Shaping a minibinder against dihydroneopterin aldolase

We start with a 65-residue minibinder whose three helices rest against dihydroneopterin aldolase from Synergistota. The structures are computed, and every effect on binding is a judgment drawn from how a prediction rates the interface, with nothing measured.

The target sequence is: MLYTLVVEGMRFHAFHGSLEVERELGQVLDISINFSYRAEPGEEDLPEKTFPYQKAYEIVQSIVMNTKFRTAEALALAISRQLLKGCPTGEFVQTTIKRGQLYVPGVLDHVGVTVEVCREDLED

The starting design is: GFEIENYDGATEEDAVALARYLKEKVPEDIYREIGLNIVEENEGLTLKDFLKLAYKQMMEALKAQ

Backbone model:
Amino acid sequence: MLYTLVVEGMRFHAFHGSLEVERELGQVLDISINFSYRAEPGEEDLPEKTFPYQKAYEIVQSIVMNTKFRTAEALALAISRQLLKGCPTGEFVQTTIKRGQLYVPGVLDHVGVTVEVCREDLED
Amino acid sequence: GFEIENYDGATEEDAVALARYLKEKVPEDIYREIGLNIVEENEGLTLKDFLKLAYKQMMEALKAQ
């Protein structure tokens, strides 16, 4: 069976971005993941055969707080790769990074990026 | 990149200068926590309003030591 762990709305103050103000002042990033992992029939009620959201949160937090990428794409990719490495039965992850309203003529809620990584994409 | 909405009297250069000053005074974990709380507790902040709140709250945190 293929299961998807969903963790939405993990928010952090972080220093990622290409602009000096982003790197120095920082900003709040909203990070969500959809992490697909496989478990055998009859294992669904075994906690040790699941990917716990607490571990996922800790991995995301560690990358966000201990790195400084110039692009949301690079940050999302780094998070995705580490999530797959932290769960051997993980097959696929979507990581979405959103930020608050940008200065634009129109009105919008947020701007962001989504990356999709398969286990096969872990190889250099 | 990201752009912060700028109103009269506050620039991105002002934001960088204040950020460097505050990070010198305030431990990084407290800086991040206060920054997150300001954004979470307020709607539609301008750059100027964010900088005012950040300065006020981080200086208060230093006094509490």

The binder's first helix lies along the target's Glu20, Val21, Glu24 and Leu25, a helical stretch. Its second helix crosses the target's strand residues Arg11, His13 and Val28 and reaches Phe15 and Met65, while its third meets target Leu25. Mutations are always in the binder, and each variant is built on and compared with the best so far, the working design.

We begin with E12Q+A15L+R32K. Glu12 rests on target Val21, and Ala15 grazes target Val21 and Leu25. Arg32 hydrogen-bonds to the backbone of target His13 and Met65 and lies against both, as well as Phe15. The variant comes out far behind in the prediction, with no reliable placement on the target. Leucine may crowd a tight spot, or lysine may fail to reproduce arginine's hydrogen bonds.

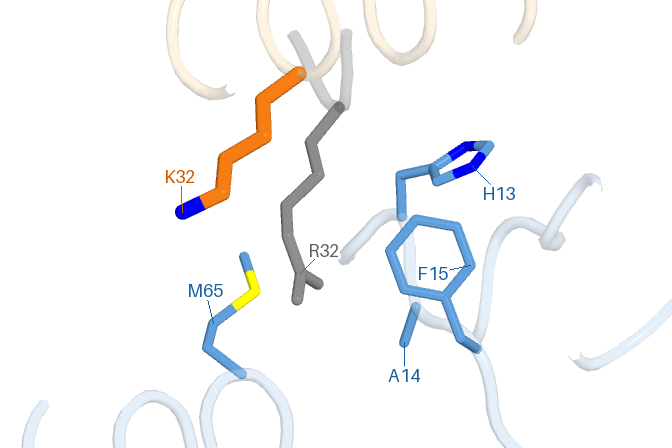
R32K is laid onto the earlier design's pose near target His13, Phe15 and Met65, with the old side chain gray, the new one orange and target residues blue. The close-ups each come from a single predicted structure, whose polar contacts are dashed; some don't hold up in repeat predictions, and the text doesn't count them.

Next comes A15G+G35M+L47F. All three old residues make only glancing contact: Ala15 with target Val21 and Leu25, Gly35 with His13 and Val28, and Leu47 with Leu25. This variant ranks better and becomes the working design. Met35 now lies against target His13 and Phe47 against Leu25, while Gly15 stays peripheral. Filling loose spaces with hydrophobic side chains plausibly outweighs the losses, which include Arg32's hydrogen bond to target Met65, though no single mutation can claim the gain.

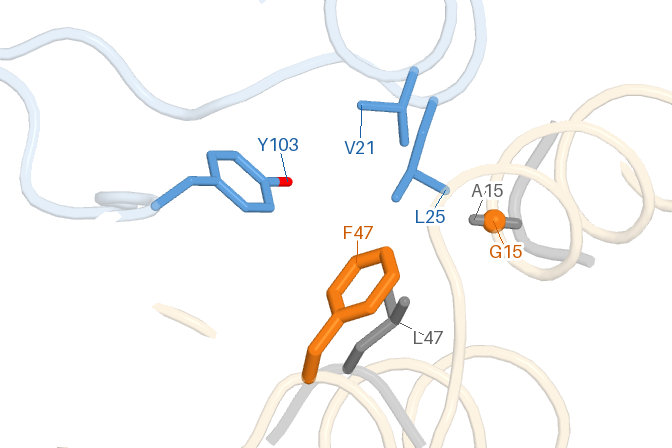
L47F and A15G are shown with target Val21, Leu25 and Tyr103.

In L36W+E40W, we replace a leucine that sits against target Arg11 and Val28 and a glutamate that forms a salt bridge with Arg11. The variant is predicted to bind much more weakly, and no convincing complex emerges. Two tryptophans may be too bulky for this strand surface, and neither offers the arginine a negative charge.

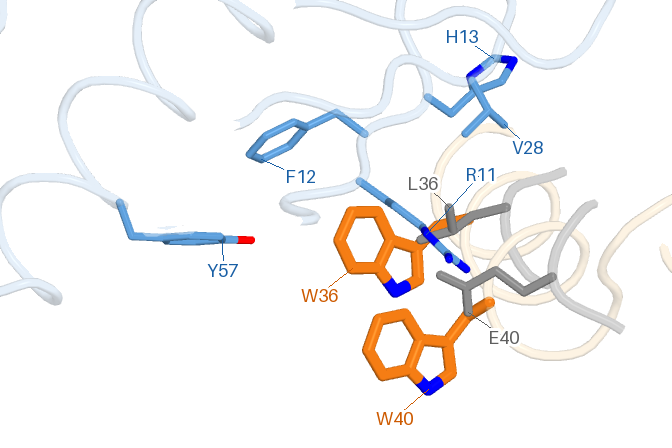
L36W and E40W appear beside target Arg11, Phe12, His13 and Val28.

Now take K23F+Y31W+E40Q. Lys23 touches target Phe15 and holds Glu24 by a salt bridge and a backbone hydrogen bond. Tyr31 lies against target His13 and Phe15 and hydrogen-bonds to the Leu25 backbone, and Glu40 pairs with target Arg11. The result ranks far worse, and its position on the target is uncertain. Removing both charges and the tyrosine hydroxyl probably costs the polar anchors that align the helices.

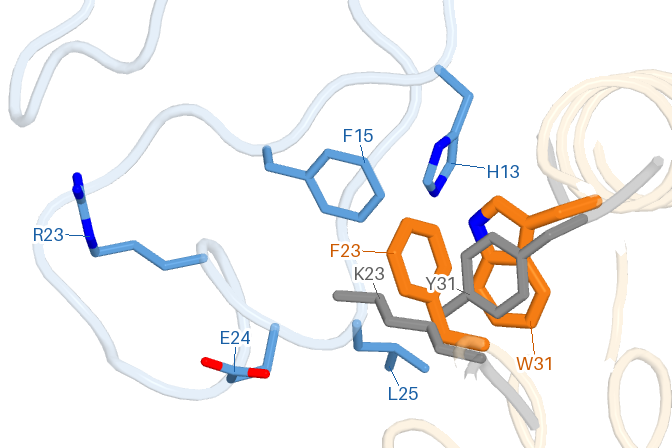
Y31W and K23F are overlaid on the earlier design's pose, with target His13, Phe15, Glu24 and Leu25.

With E5D+K25R+R32H, only Arg32 has lasting contact to begin with, bonding to the backbone of target His13 and touching His13, Phe15 and Met65. The variant comes out ahead in the prediction, and we carry all three mutations forward. His32 keeps those contacts and adds a hydrogen bond to target His13 itself. Since Asp5 and Arg25 stay clear of the target, the compact, polar ring is the likeliest explanation, although it is not tested alone.

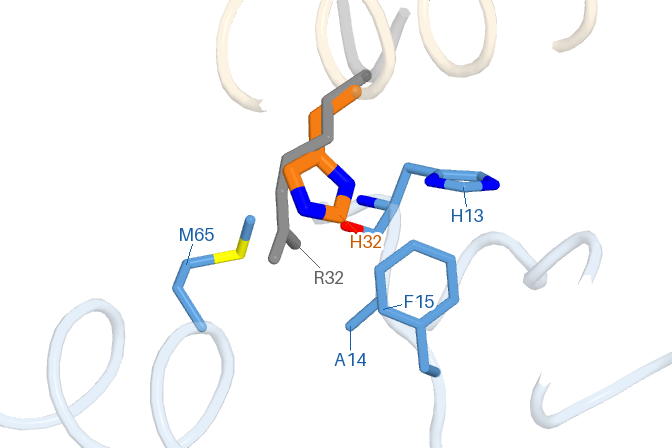
R32H is drawn among target His13, Ala14, Phe15 and Met65.

R20I+Y31E changes the arginine that pairs with target Glu20 and Glu24, and the tyrosine that spans target His13, Phe15 and the Leu25 backbone. Predicted binding is much weaker, with no dependable binding arrangement. A likely reason is that the binder gives up a positive charge and an aromatic ring while adding a negative charge near an acidic helix.

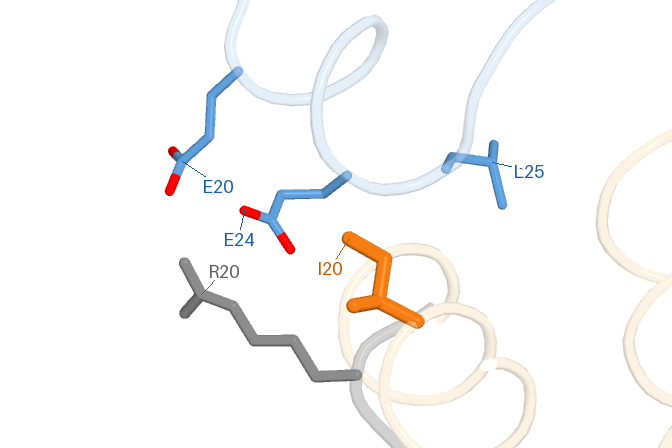
R20I is superimposed on the earlier design's pose beside target Glu20, Glu24 and Leu25.

Consider A19Y+M35L+T46M. Ala19 nestles against target Glu24 and Leu25, Met35 meets target His13, and Thr46 sits in a loop without a regular partner. This variant ranks far worse, and the prediction cannot dock it with confidence. Tyrosine may not fit where alanine lets the helices approach closely, though the branched Leu35 could also contribute.

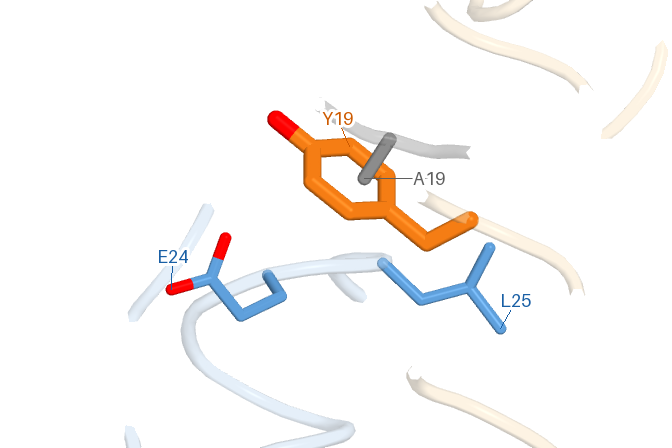
A19Y is shown facing target Glu24 and Leu25.

M35N+L36M+T46V alters Met35 at target His13, Leu36 at target Arg11 and Val28, and the loop's Thr46. It falls far behind in the prediction. Yet Asn35 hydrogen-bonds to target His13, and Met36 extends its reach to Phe12 and His13. The contacts do not explain the loss, although burying a polar amide in place of methionine may be costly.

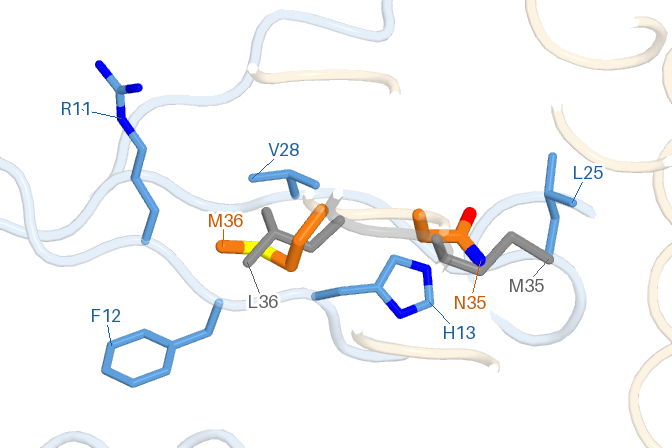
L36M and M35N are seen with target Arg11, Phe12, His13 and Val28.

We turn to H32I+M35Y+F47L. His32 hydrogen-bonds to target His13 and touches Phe15 and Met65, Met35 also meets His13, and Phe47 covers target Leu25. The variant is predicted to bind far more weakly. Tyr35 spreads widely, hydrogen-bonding to target Gln101 and the Gly26 backbone. But Ile32 retains only a nonpolar contact with target His13, Leu47 shifts to target Tyr103, and Tyr31 loses target Phe15. The new contacts apparently cannot make up for the old ones.

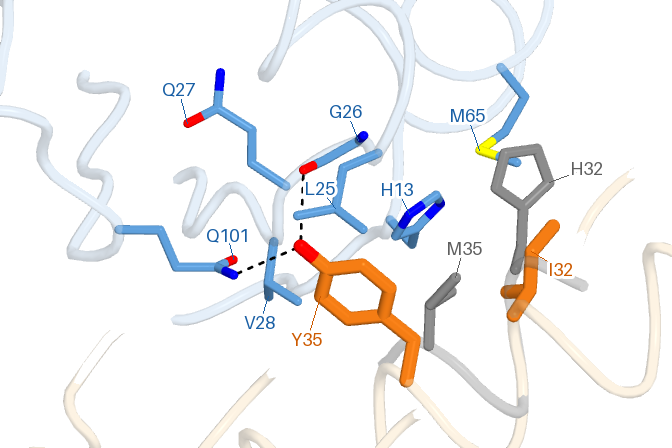
M35Y and H32I are shown with target His13, Gly26, Met65 and Gln101.

H32F+F47P again replaces the histidine bonded to target His13 and the phenylalanine on target Leu25. It ranks much worse. Phe32 touches the same target residues as histidine but cannot make its hydrogen bonds, which suggests that a ring alone is insufficient. Pro47 also trades target Leu25 for Tyr103, and Leu51 loses Leu25 too, so either mutation could be responsible.

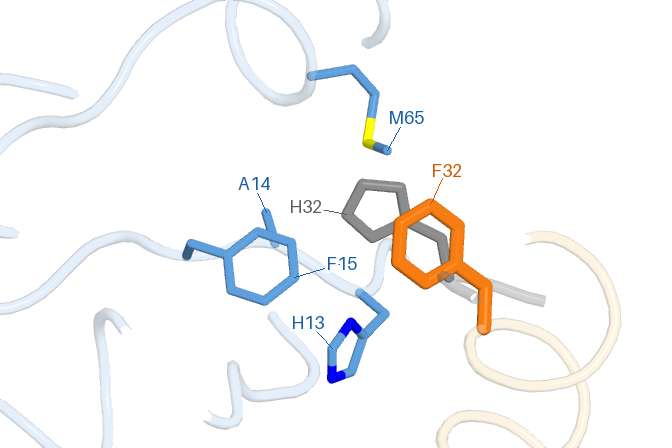
H32F is pictured beside target His13, Ala14, Phe15 and Met65.

In E12L+G15Q+E40R, the old residues are Glu12 on target Val21, Gly15 skimming target Leu25, and Glu40 paired with target Arg11. The prediction puts this variant far behind. Leu12 and Gln15 both meet target Tyr103, the glutamine through a hydrogen bond. However, Arg40 hardly reaches target Arg11, and the binder's Lys23 ends up near target Lys68. Replacing a salt bridge with like charges is a plausible cause.

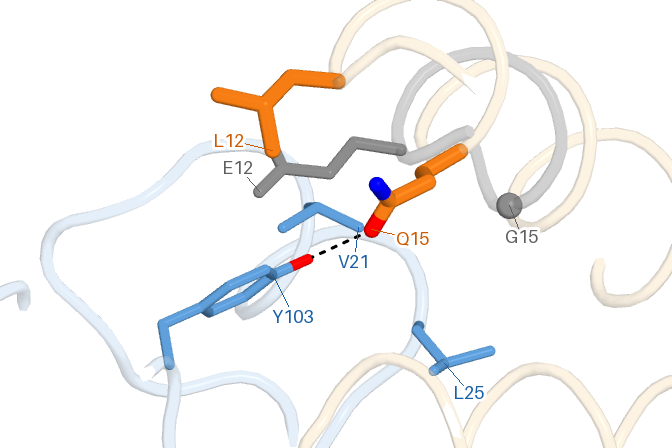
E12L and G15Q appear with target Val21, Leu25 and Tyr103.

E28S+M35H+T46Y changes Glu28, which brushes target Phe15, Met35 at target His13, and the noncontacting Thr46. This one ranks worse. His35 hydrogen-bonds to target His13, Gln101 and the Leu25 backbone, while Ser28 and Tyr46 make no lasting contact and Leu51 slips off target Leu25. Those bonds may not repay the cost of stripping water from a polar side chain.

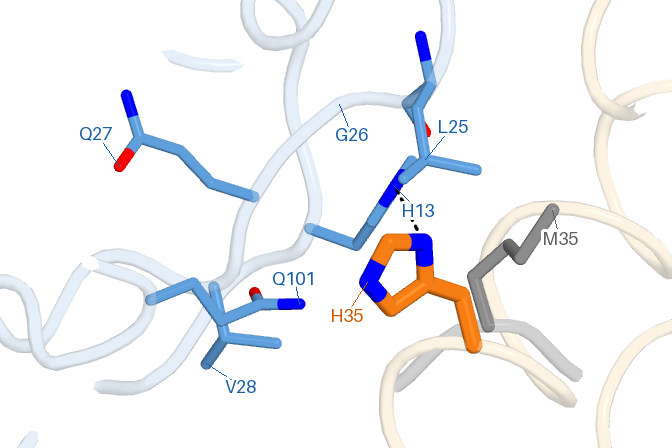
M35H is drawn with target His13, Leu25, Gly26 and Gln101.

Then we have H32R+M35F+F50Y. His32 and Met35 both engage target His13, and Phe50 just skims target Leu25. The variant is predicted to bind much more weakly. Phe35 gains target Leu25, and Tyr50 meets Leu25 and Gln101. Arg32, though, lacks histidine's extra hydrogen bond and its contact with target Phe15, and Lys23 loses its salt bridge to target Glu24. This fits a preference for histidine at 32, but the rigid Phe35 may also disturb the fit.

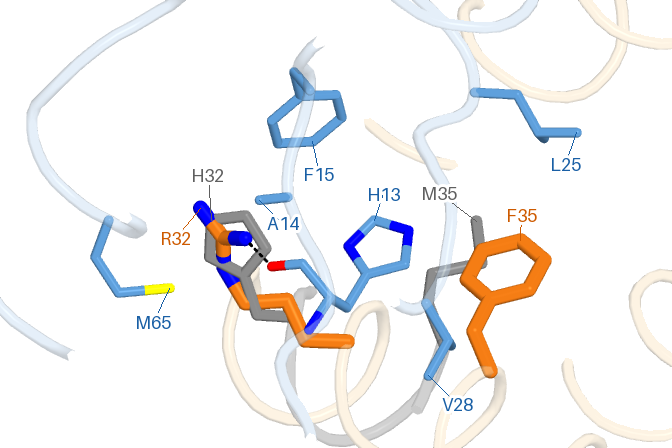
H32R and M35F are displayed with target His13, Phe15, Leu25 and Met65.

L36Y+E40D+F47E replaces Leu36 at target Arg11 and Val28, Glu40 paired with Arg11, and Phe47 at target Leu25. It comes out far behind in the prediction. Asp40 keeps the salt bridge and Tyr36 adds target His13, while Glu47 leaves Leu25 to hydrogen-bond with target Tyr103. Losing the hydrophobic cover over target Leu25 is one possible reason.

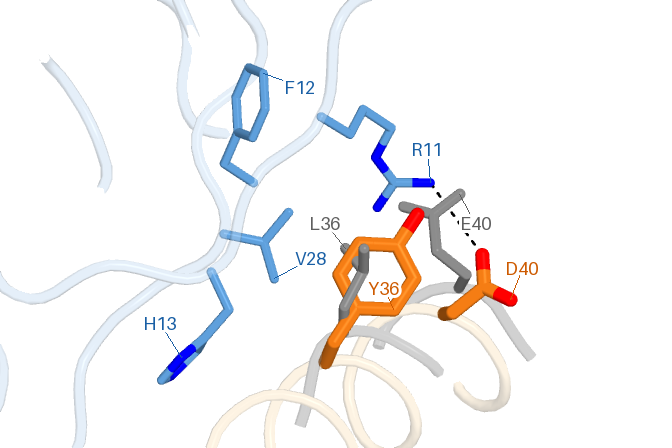
L36Y and E40D are shown by target Arg11, Phe12, His13 and Val28.

With V16Y+E40D, we change the valine tucked among target Glu20, Val21 and Glu24, and again shorten the glutamate at target Arg11. The variant ranks far worse. Asp40 still pairs with the arginine, but Tyr16 loses target Val21, and Arg20 loses its salt bridges to target Glu20 and Glu24. The large ring probably disrupts this patch, though the aspartate cannot be ruled out.

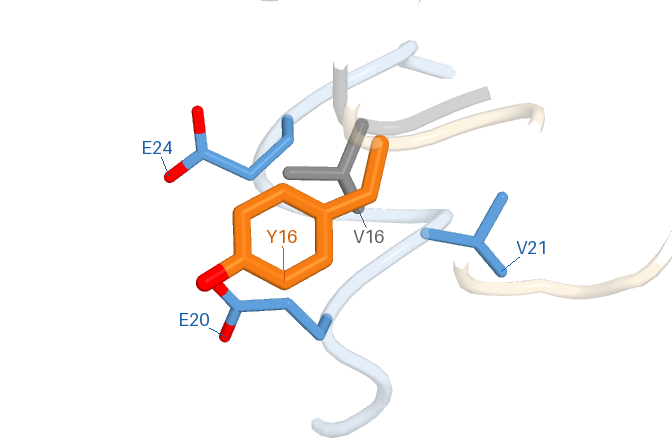
V16Y is seen against target Glu20, Val21 and Glu24.

E12P+F50Y takes Glu12, which rests on target Val21, and Phe50, which grazes target Leu25. It is predicted to bind more tightly and becomes the working design. Pro12 keeps target Val21 and adds Tyr103, while Tyr50 only brushes target His13. Proline is often comfortable near the start of a helix and may offer a firm nonpolar surface here. Still, Tyr50 could share the credit, since its earlier appearance comes with different mutations.

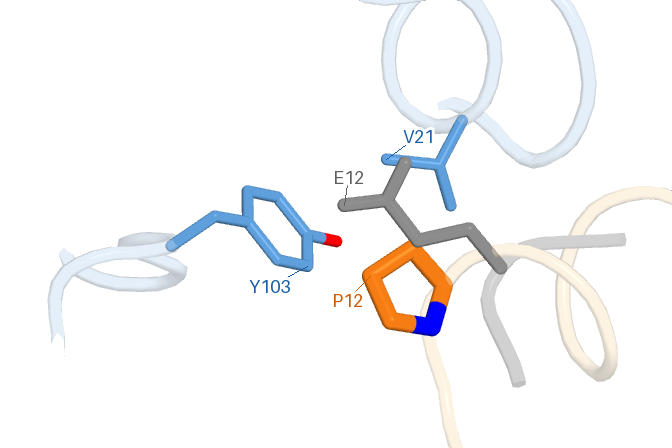
E12P is shown with target Val21 and Tyr103.

K23E+L36P changes Lys23, which holds target Glu24 and touches Phe15, and Leu36, now against target Arg11, Phe12 and Val28. The variant ranks much worse, without a trustworthy docked structure. Glutamate would be expected to repel target Glu24, and a proline in the middle of the second helix is likely to distort it.

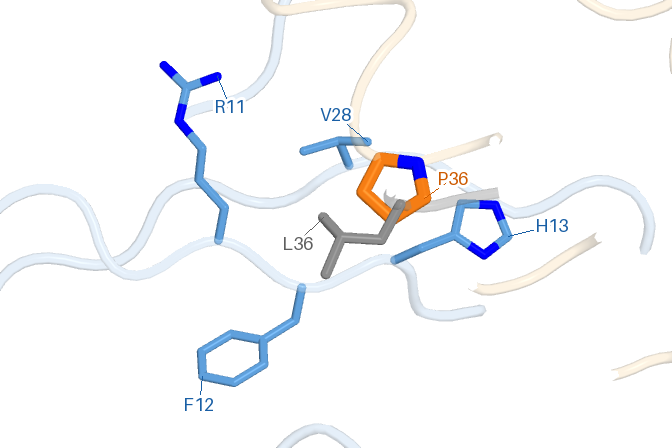
L36P appears with target Arg11, Phe12, His13 and Val28.

In E3D+I38V+V39D, only Val39 has a regular target partner, Val28. This variant comes out behind in the prediction. Asp39 stays against target Val28 and gains a salt bridge with Arg11, while Asp3 and Val38 remain out of contact. A charge beside a hydrophobic residue may cost more than the bridge returns, and aspartate is also a poor helix former.

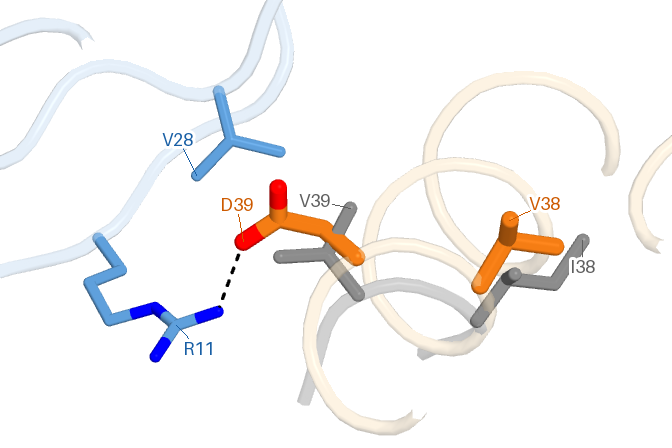
V39D and I38V are drawn with target Arg11 and Val28.

The best design overall is therefore the E12P+F50Y variant, which also carries A15G+G35M+L47F and E5D+K25R+R32H. It ranks far better than the start, and its interface is predicted with confidence.

Its sequence is: GFEIDNYDGATPEDGVALARYLKERVPEDIYHEIMLNIVEENEGLTFKDYLKLAYKQMMEALKAQ

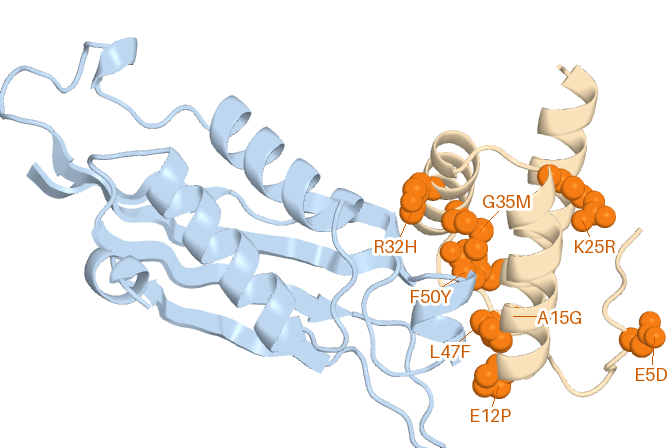
The whole final complex has the target in pale blue and the binder in pale orange, with side chains that differ from the start as orange spheres.

So what does this target want? Because mutations come in groups, each preference is an inference. On the binder's first helix, the predictions favor compact side chains at 12, 15, 16 and 19, close to target Val21 and Leu25, with Pro12 also reaching Tyr103. They favor positive charges at 20 and 23, facing target Glu20 and Glu24.

On the second helix, they favor Tyr31 and His32, rings that can both lie against target His13 and Phe15 and make hydrogen bonds. A flexible, hydrophobic methionine suits 35, modest hydrophobic residues at 36 and 39 cover target Val28, and Glu40 balances target Arg11. On the third helix, Phe47 and Leu51 cover target Leu25.

The predictions argue against bulky residues at the close-fitting positions, reversed charges at 23 or 40, and proline in the middle of a helix. They also caution against trading hydrophobic contacts for polar ones at 35, 39 or 47, even when the exchange brings a new hydrogen bond or salt bridge.